How does a small helical protein hold on to a surface where greasy side chains are interleaved with serines, a histidine and exposed backbone? It has to cover the hydrophobic patches without stranding the polar groups between them. That was the problem posed by this site on a rhodanese domain-containing protein from Wallemia. Nothing was measured in a lab: all structures and binding effects here are computational predictions.

The target sequence: MSNRRLVESLQHSTEQVKTQTMQENHPINSTNWWHIYGEAKTAVKDITVDQVADLYINGISGVDFVVVDVRRADLSEMIPGAINLPAQSLPAALPSLVHSLSNIEKFIFHCNSSKGRGPRAAGWFANTLDSHLRSIDPSLSIENRVFVLKGGINAWKDRFGAGSIEDRGRLWDRKTMSTLQL

The starting binder, 63 residues long: QFRRRYNRAALRLLKRLYERSGSNRRSRRALAILARIFYEYYDDDGDDEVNKEYERFYRQLAQ

The predicted pose of the binder on its target:
């Protein structure tokens, strides 16, 4: 019995998906995976930590907007309500991401400082979303849909403190503190 | 601790997406792909309630 424990392979899926994604992007050179997809063609706008805090006040994370953290999965703190989509998983995720999330009005991408992985991920998502919207209705606009958090998680932590809102973090705006303790 | 709190938030998002479009097989397939990326599933020996909830949700996507 060559140990058919592979039936439980679904239970190990997080590590296997990440490993598989890297293998399928082919073997070689680690940090240049974006060359497969070329340059992002759609410019995205910056959004500040205070503007994102306003989204939490005026809307619902996961419904009206979503924050996408493109750092690797070994991170130890995140903006509340954010999802983690490591940039290396982006090629496999883009079609499903656009298919499942296109009704959300605003997407905010970030990494540590938002100077590398964040802007690239946002650009490729914007290009894919734009193509999707045009295939549905050519009059739909990509305007004001995709953003990069200026200064990344570092700016968020400087403004609102370390950790998540659930742990230790708090949004500094006194008017909204109780509303944002999610 | 952090991972469990993250997984709970990720699962909550995935379930909201499912409520809006889960009747469509194509949408469930897309959600299944996203679920495997967003949720940090570990095969631990404990009876982690969040992991059990994820397993049930994932099977629901496969229908």
């Amino acid at each position: 019995m060559s140990n058919r424990r592979l039936v439980e392979s679904l239970q190990h899926s997080t590590e296997q998906v990440k490993t598989q994604t890297m293998q399928e992007n082919h073997p070689i050179n680690s940090t240049n995976w974006w060359h497969i997809y070329g340059e992002a063609k759609t410019a995205v706008k910056d959004i500040t930590v205070d503007q994102v805090a306003d989204l939490y006040i005026n809307g619902i994370s996961g419904v009206d907007f979503v924050v996408v953290d493109v750092r690797r999965a070994d991170l130890s703190e995140m903006i509340p309500g954010a999802i983690n989509l490591p940039a290396q998983s982006l090629p496999a995720a883009l079609p499903s991401l656009v298919h499942s999330l296109s009704n959300i009005e605003k997407f905010i991408f970030h990494c540590n400082s938002s100077k590398g992985r964040g802007p690239r991920a946002a650009g490729w998502f914007a290009n894919t979303l734009d193509s999707h919207l045009r295939s549905i209705d050519p009059s739909l606009s990509i305007e004001n849909r995709v953003f990069v958090l200026k200064g990344g998680i570092n700016a968020w932590k400087d403004r609102f403190g370390a950790g998540s809102i659930e742990d230790r973090g708090r949004l500094w705006d006194r008017k909204t503190m109780s509303t944002l303790q999610l | 601790q952090f991972r469990r709190r993250y997984n709970r938030a990720a699962l909550r998002l995935l379930k909201r997406l499912y409520e809006r479009s889960g009747s469509n097989r194509r949408s469930r397939r897309a959600l299944a792909i996203l679920a495997r990326i967003f949720y940090e599933y570990y095969d631990d020996d404990g009876d982690d309630e969040v992991n059990k909830e994820y397993e049930r949700f994932y099977r629901q996507l496969a229908q």

The binder had three helices. The first laid Phe2, Tyr6 and Leu13 across a stretch of the target that included Met78 and Ile83. The second ran along the target helix bearing Ala93, Ser96 and His99, and the third reached the target's Leu10. All mutations were in the binder, each mutant being built on, and compared with, the best design so far.

The first mutant was S27D, which on this prediction would make binding stronger. Ser27, in helix 2, hydrogen-bonded to the target's His99, and aspartate kept that bond, perhaps as a better acceptor. The binder also shifted, bringing Ala10 against target Ile83 and Leu13 against target Leu101. The mutation was carried forward.

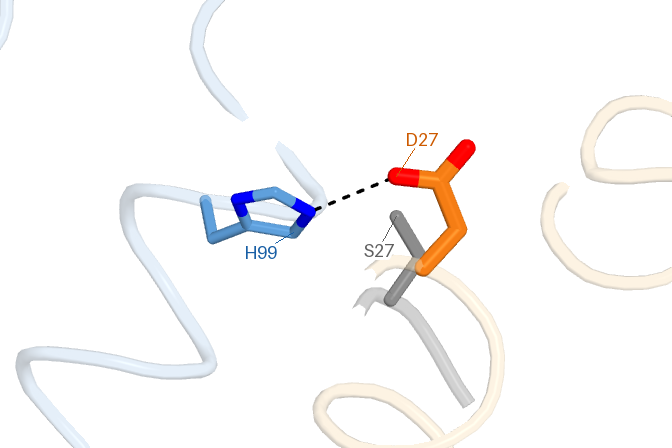
S27D beside His99, with the old side chain gray, the new one orange and target residues blue. Throughout, dashed lines are the polar contacts of just the one model drawn; the text counts only contacts that most of the models share.

Next came F2V with Y42H, a pair predicted to stabilize the complex. Phe2 had been touching only the target's Ser76, while the smaller valine reached Leu75 and Glu77 too. Loop residue 42 lost its hold on target Ala73 and Asn84, and the recent Ala10 and Leu13 contacts faded, but Tyr6 gained a hydrogen bond to target Asp69. Both mutations stayed, their separate effects unknown.

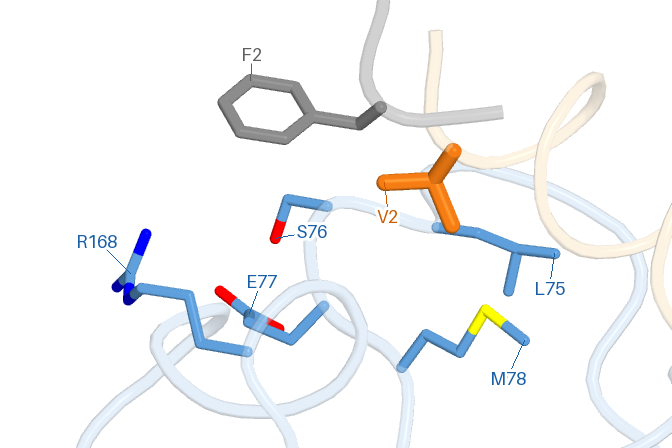
F2V with target Leu75, Ser76, Glu77, Met78 and Arg168.

L31N, L34V, F38L and Y58H together likely made a far looser binder, one with no reliable modelled position. Leu34 had rested on the target's Ser96 and Leu97, Phe38 on Ile83 and Leu85, and Tyr58 on Leu6 and Leu10. Trimming so much hydrophobic surface at once may have been the cause.

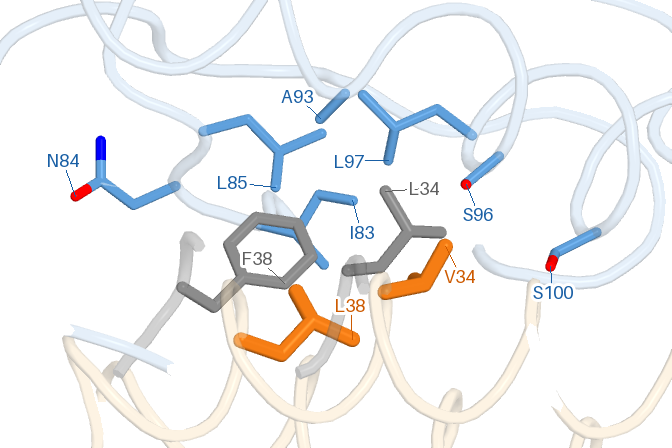
L34V and F38L near target Ile83, Leu85, Ser96 and Leu97.

With A30I alone, predicted binding was severely impaired, and the binder could not be placed with confidence. Ala30 had sat against the target's Ser96 and His99. A branched side chain might have crowded that spot in this design, though no dependable structure showed it.

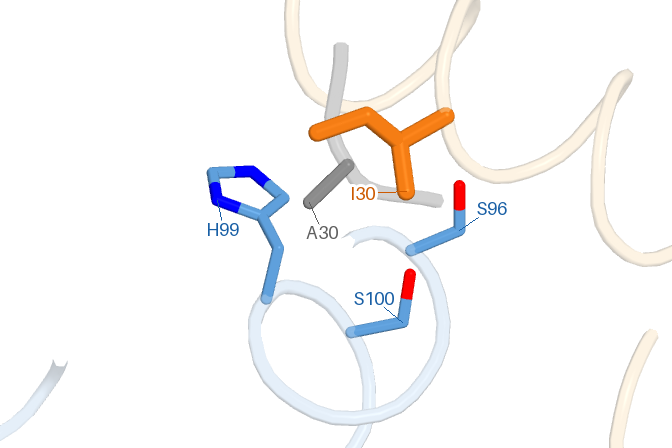
A30I with target Ser96, His99 and Ser100.

For S21W, computed affinity decreased. Ser21, in helix 1, had no lasting partner, and tryptophan found the target's Asn103. But the binder moved, separating Leu17 from target Ser100, and Ala30 and Leu34 from target Ser96. The new contact at the edge apparently came at the expense of the center.

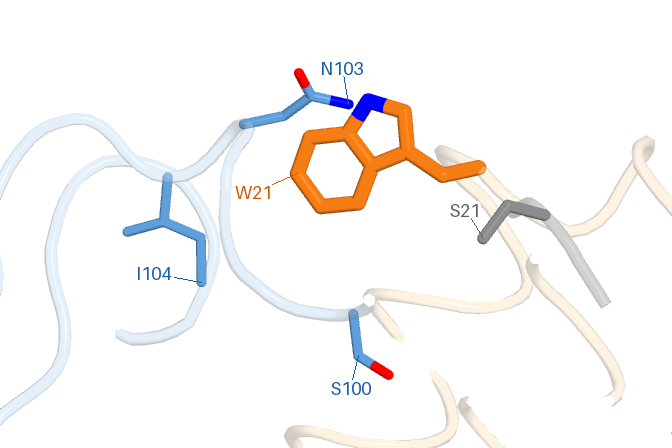
S21W with target Ser100, Asn103 and Ile104.

A9N with I37H was expected to strengthen binding. Ala9 had only skimmed the target, whereas asparagine settled against its Gly81 and Ala82 and hydrogen-bonded to the Ala82 backbone. His37 covered target Ala92 and Ala93 as isoleucine had. An amide suits exposed backbone, making Asn9 a plausible but unproven source of the gain. Both were kept.

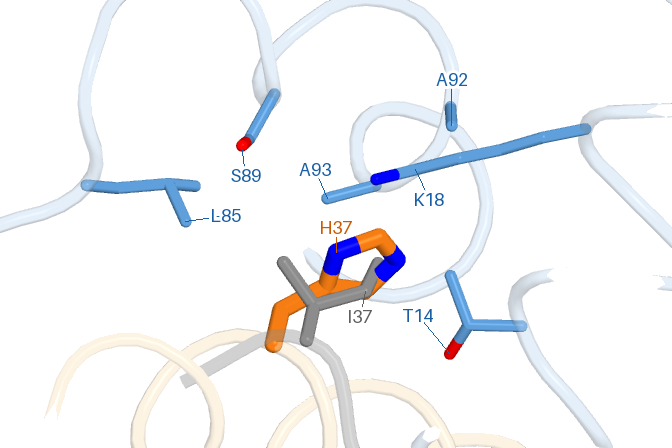
I37H near target Ser89, Ala92 and Ala93.

L34P was predicted to destabilize the complex badly, and left no credible binding arrangement. Proline lacks leucine's reach toward the target's Ser96 and Leu97, and it cannot donate the backbone hydrogen bond a helix needs. It probably damaged both the contact and helix 2 itself.

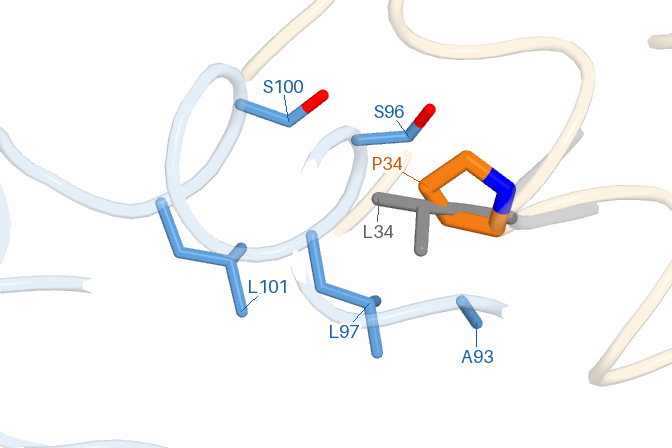
L34P facing target Ser96, Leu97 and their neighbors.

The combination of L31A, L34I, Y41R and E55D likely loosened binding greatly. Again the binder's placement was uncertain. Leu31 and Glu55 had contributed little direct contact, so suspicion fell on reshaping Leu34 and on losing Tyr41, which had lain against the target's Pro86 and hydrogen-bonded to its Ser89.

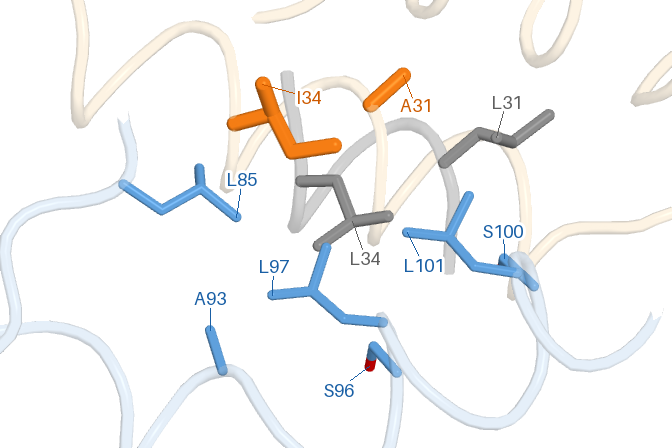
L34I and L31A near target Ser96, Leu97 and Ser100.

Under L13F, N51M, Y54I and Y58V, modelled binding was heavily impaired. Phe13 kept leucine's target partners, Gly62 and Ile83, and added Val66, Leu101 and Ile104, while Val58 met the target's Leu6 and Leu10. Yet Asn9 eased off target Ala82, and Leu34 off Ser96. The bulkier ring may have unseated them, although the helix 3 mutations could also have been responsible.

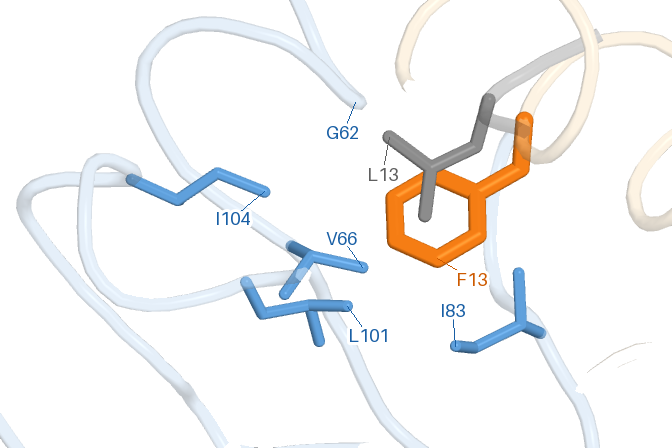
L13F among target Gly62, Val66, Ile83, Leu101 and Ile104.

The mutant with R12K, L31M, D47F and Y54F had lower predicted affinity. Position 31 still just grazed the target's Ser100, the others stayed clear of the target, and Leu13 even regained target Leu101. The contacts did not explain the loss.

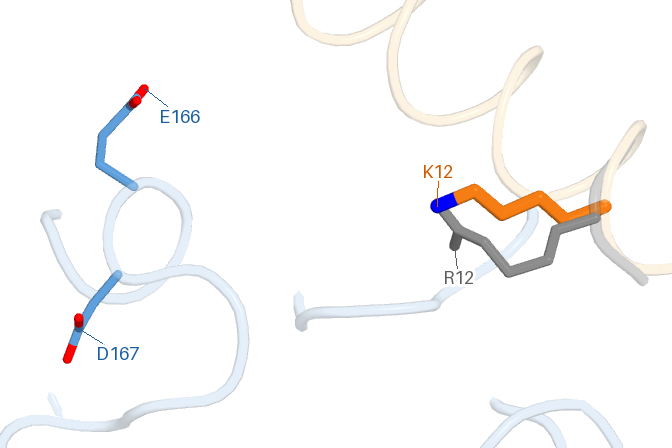
R12K with target Glu166 and Asp167.

A30I returned alongside R36A, and on this prediction made binding about the same. This time isoleucine fitted against the target's Ser96 and His99, while Ala36 merely brushed its Thr14. Leu13 gained target Leu101 as Arg26 let go of His99, possibly an even trade. The pair was not kept.

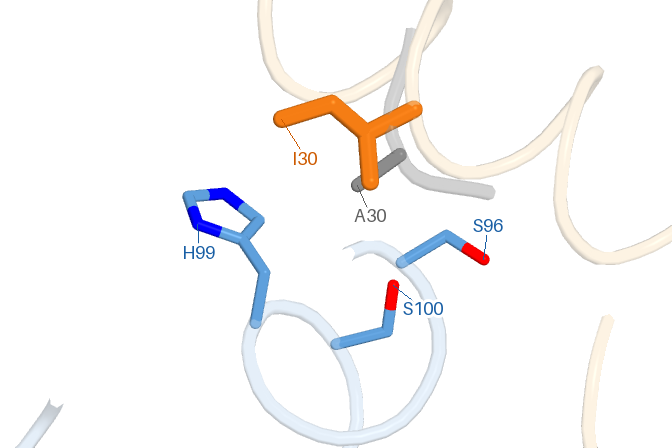
A30I, from the R36A double mutant, with target Ser96, His99 and Ser100.

N9K with L34Y sharply destabilized the predicted complex, leaving no trustworthy structure. Lysine removed the amide that had bonded to the target's Ala82 backbone, and tyrosine put a large, polar-tipped ring where leucine had met target Ser96 and Leu97. Either could have been costly.

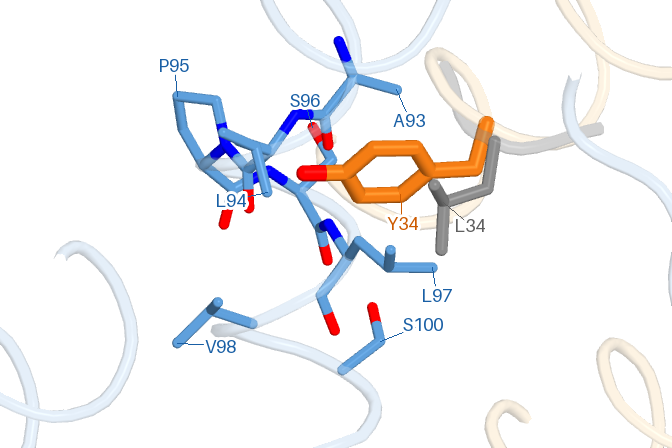
L34Y laid onto the earlier design's pose, near target Ser96 and Leu97.

L17Y, L34V, R36I and E40K likely gave a much looser binder, also without a convincing placement. Arg36 and Glu40 had hardly engaged the target, but Leu17 had leaned on its Ser100 and Leu101. Disturbing both Leu17 and Leu34 may have undone the grip on that target helix.

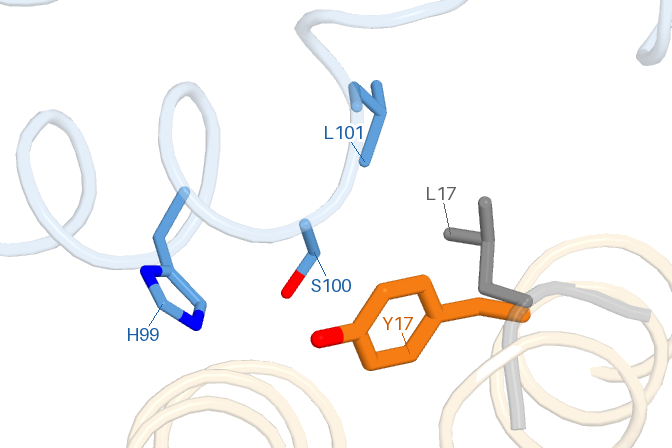
L17Y laid onto the earlier design's pose, beside target His99, Ser100 and Leu101.

With Y6F and R16T, predicted binding was essentially preserved. Phenylalanine lost the hydrogen bond to the target's Asp69 but kept all of tyrosine's neighbors, including Met78 and Ile83, suggesting that the ring mattered more than its hydroxyl. Thr16 largely withdrew from target Val63, and Phe38 picked up target Leu97. Neither mutation was adopted.

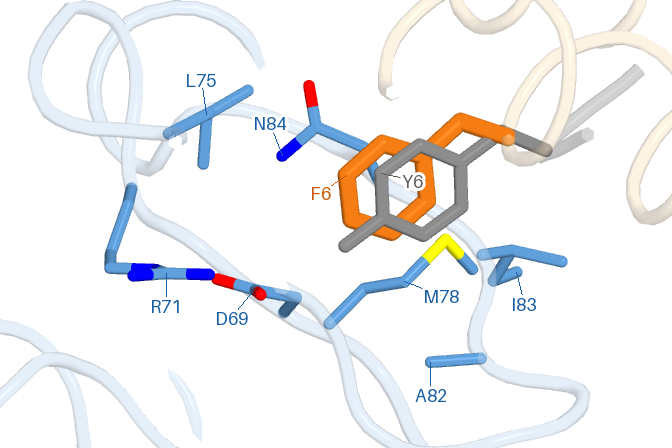
Y6F with target Asp69, Met78, Ile83 and Asn84.

For R26E with E55K, computed affinity roughly matched the best design so far, which stayed in place. Glu26 only grazed the target's His99, where arginine had rested, and Leu34 slipped off target Ser96. Position 55 had no steady partner either way. These charges seemed to matter little.

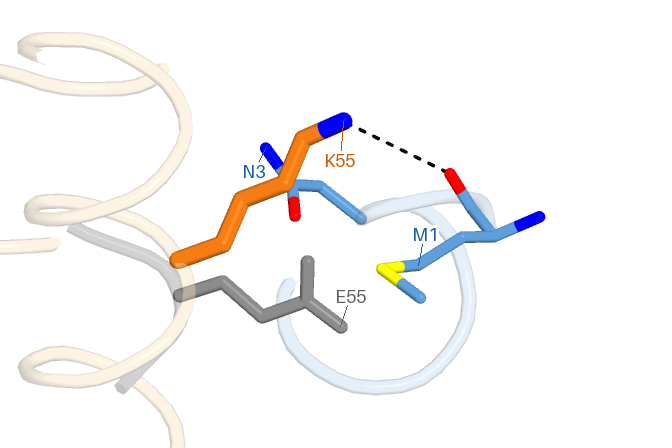
E55K near target Met1 and Asn3, with the old binder laid onto the new pose.

A30I alone, now in a design carrying Asn9 and His37, was predicted to make little difference and was set aside. Isoleucine retained the target's Ser96 and His99. Arg26 lost His99, while Leu13 reached target Leu101 and Glu55 bonded to target Asn3. Position 30 could evidently take the bulk, so the earlier collapse may have reflected the surrounding sequence or uncertainty in the prediction.

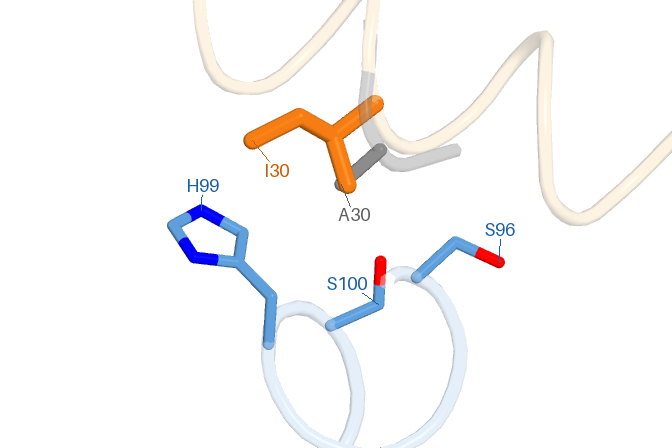
A30I as a single mutation, with target Ser96, His99 and Ser100.

Y6F, A30I, I33E and Y41L together were predicted to stabilize the complex. Phe6 gave up the bond to target Asp69, and Ile30 and Glu33 both stayed against target Ser96. Leu41 traded a hydrogen bond to the target's Ser89 for hydrophobic contact with Leu85, keeping Pro86. New hydrogen bonds joined Arg3 to target Asn84 and His37 to the target's Ala92 backbone. Y6F and A30I had looked neutral before, hinting at a role for the other two or for the combination. All four were kept.

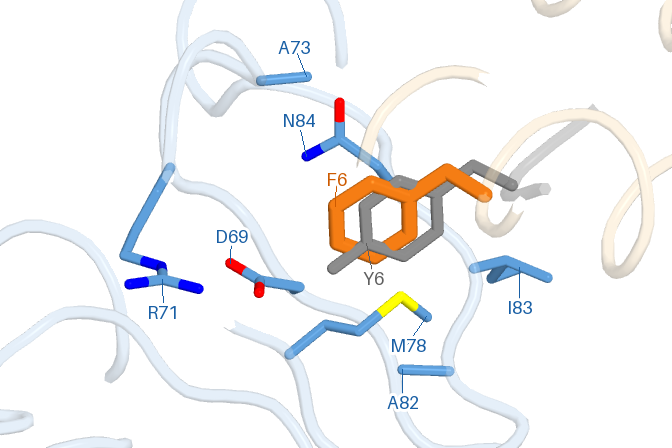
Y6F in the quadruple mutant, with target Asp69, Met78, Ile83 and Asn84.

That mutant was the best overall, with a confidently modelled interface and far better predicted binding than the start. It carried F2V, Y6F, A9N, S27D, A30I, I33E, I37H, Y41L and Y42H.

The final sequence: QVRRRFNRNALRLLKRLYERSGSNRRDRRILAELARHFYELHDDDGDDEVNKEYERFYRQLAQ

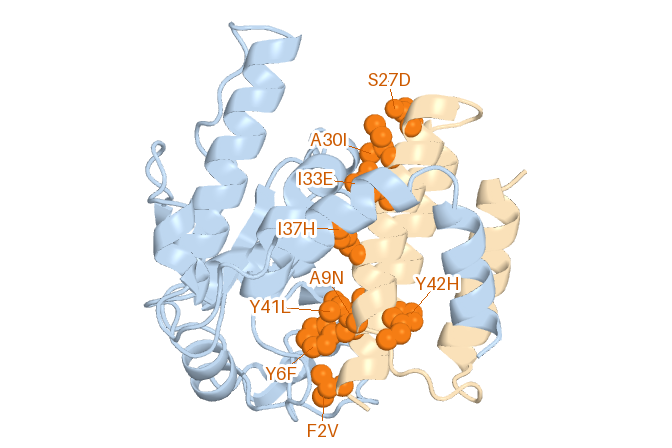
The final complex, target pale blue and binder pale orange, with side chains that differ from the start as orange spheres.

For this target, the predictions favor a hydrophobic center bordered by hydrogen bonds. On binder helix 1, that means a compact residue at 2, an aromatic ring at 6 over the target's Met78 and Ile83, an amide at 9 for its Ala82 backbone, and leucines at 13 and 17 near its Leu101. On helix 2, they favor aspartate at 27 for target His99, leucine at 34 against Ser96 and Leu97, histidine at 37 by Ala92, and Phe38 and Leu41 around target Leu85. Position 30 accepted alanine or, in later designs, isoleucine. Many of these preferences rest on mutations made in groups.

The predictions argue most firmly against replacing Leu34: every mutant that did so fared far worse, although only proline was tried alone. They also discourage bulk at 21, and possibly at 13, where new contacts came with the loss of established ones.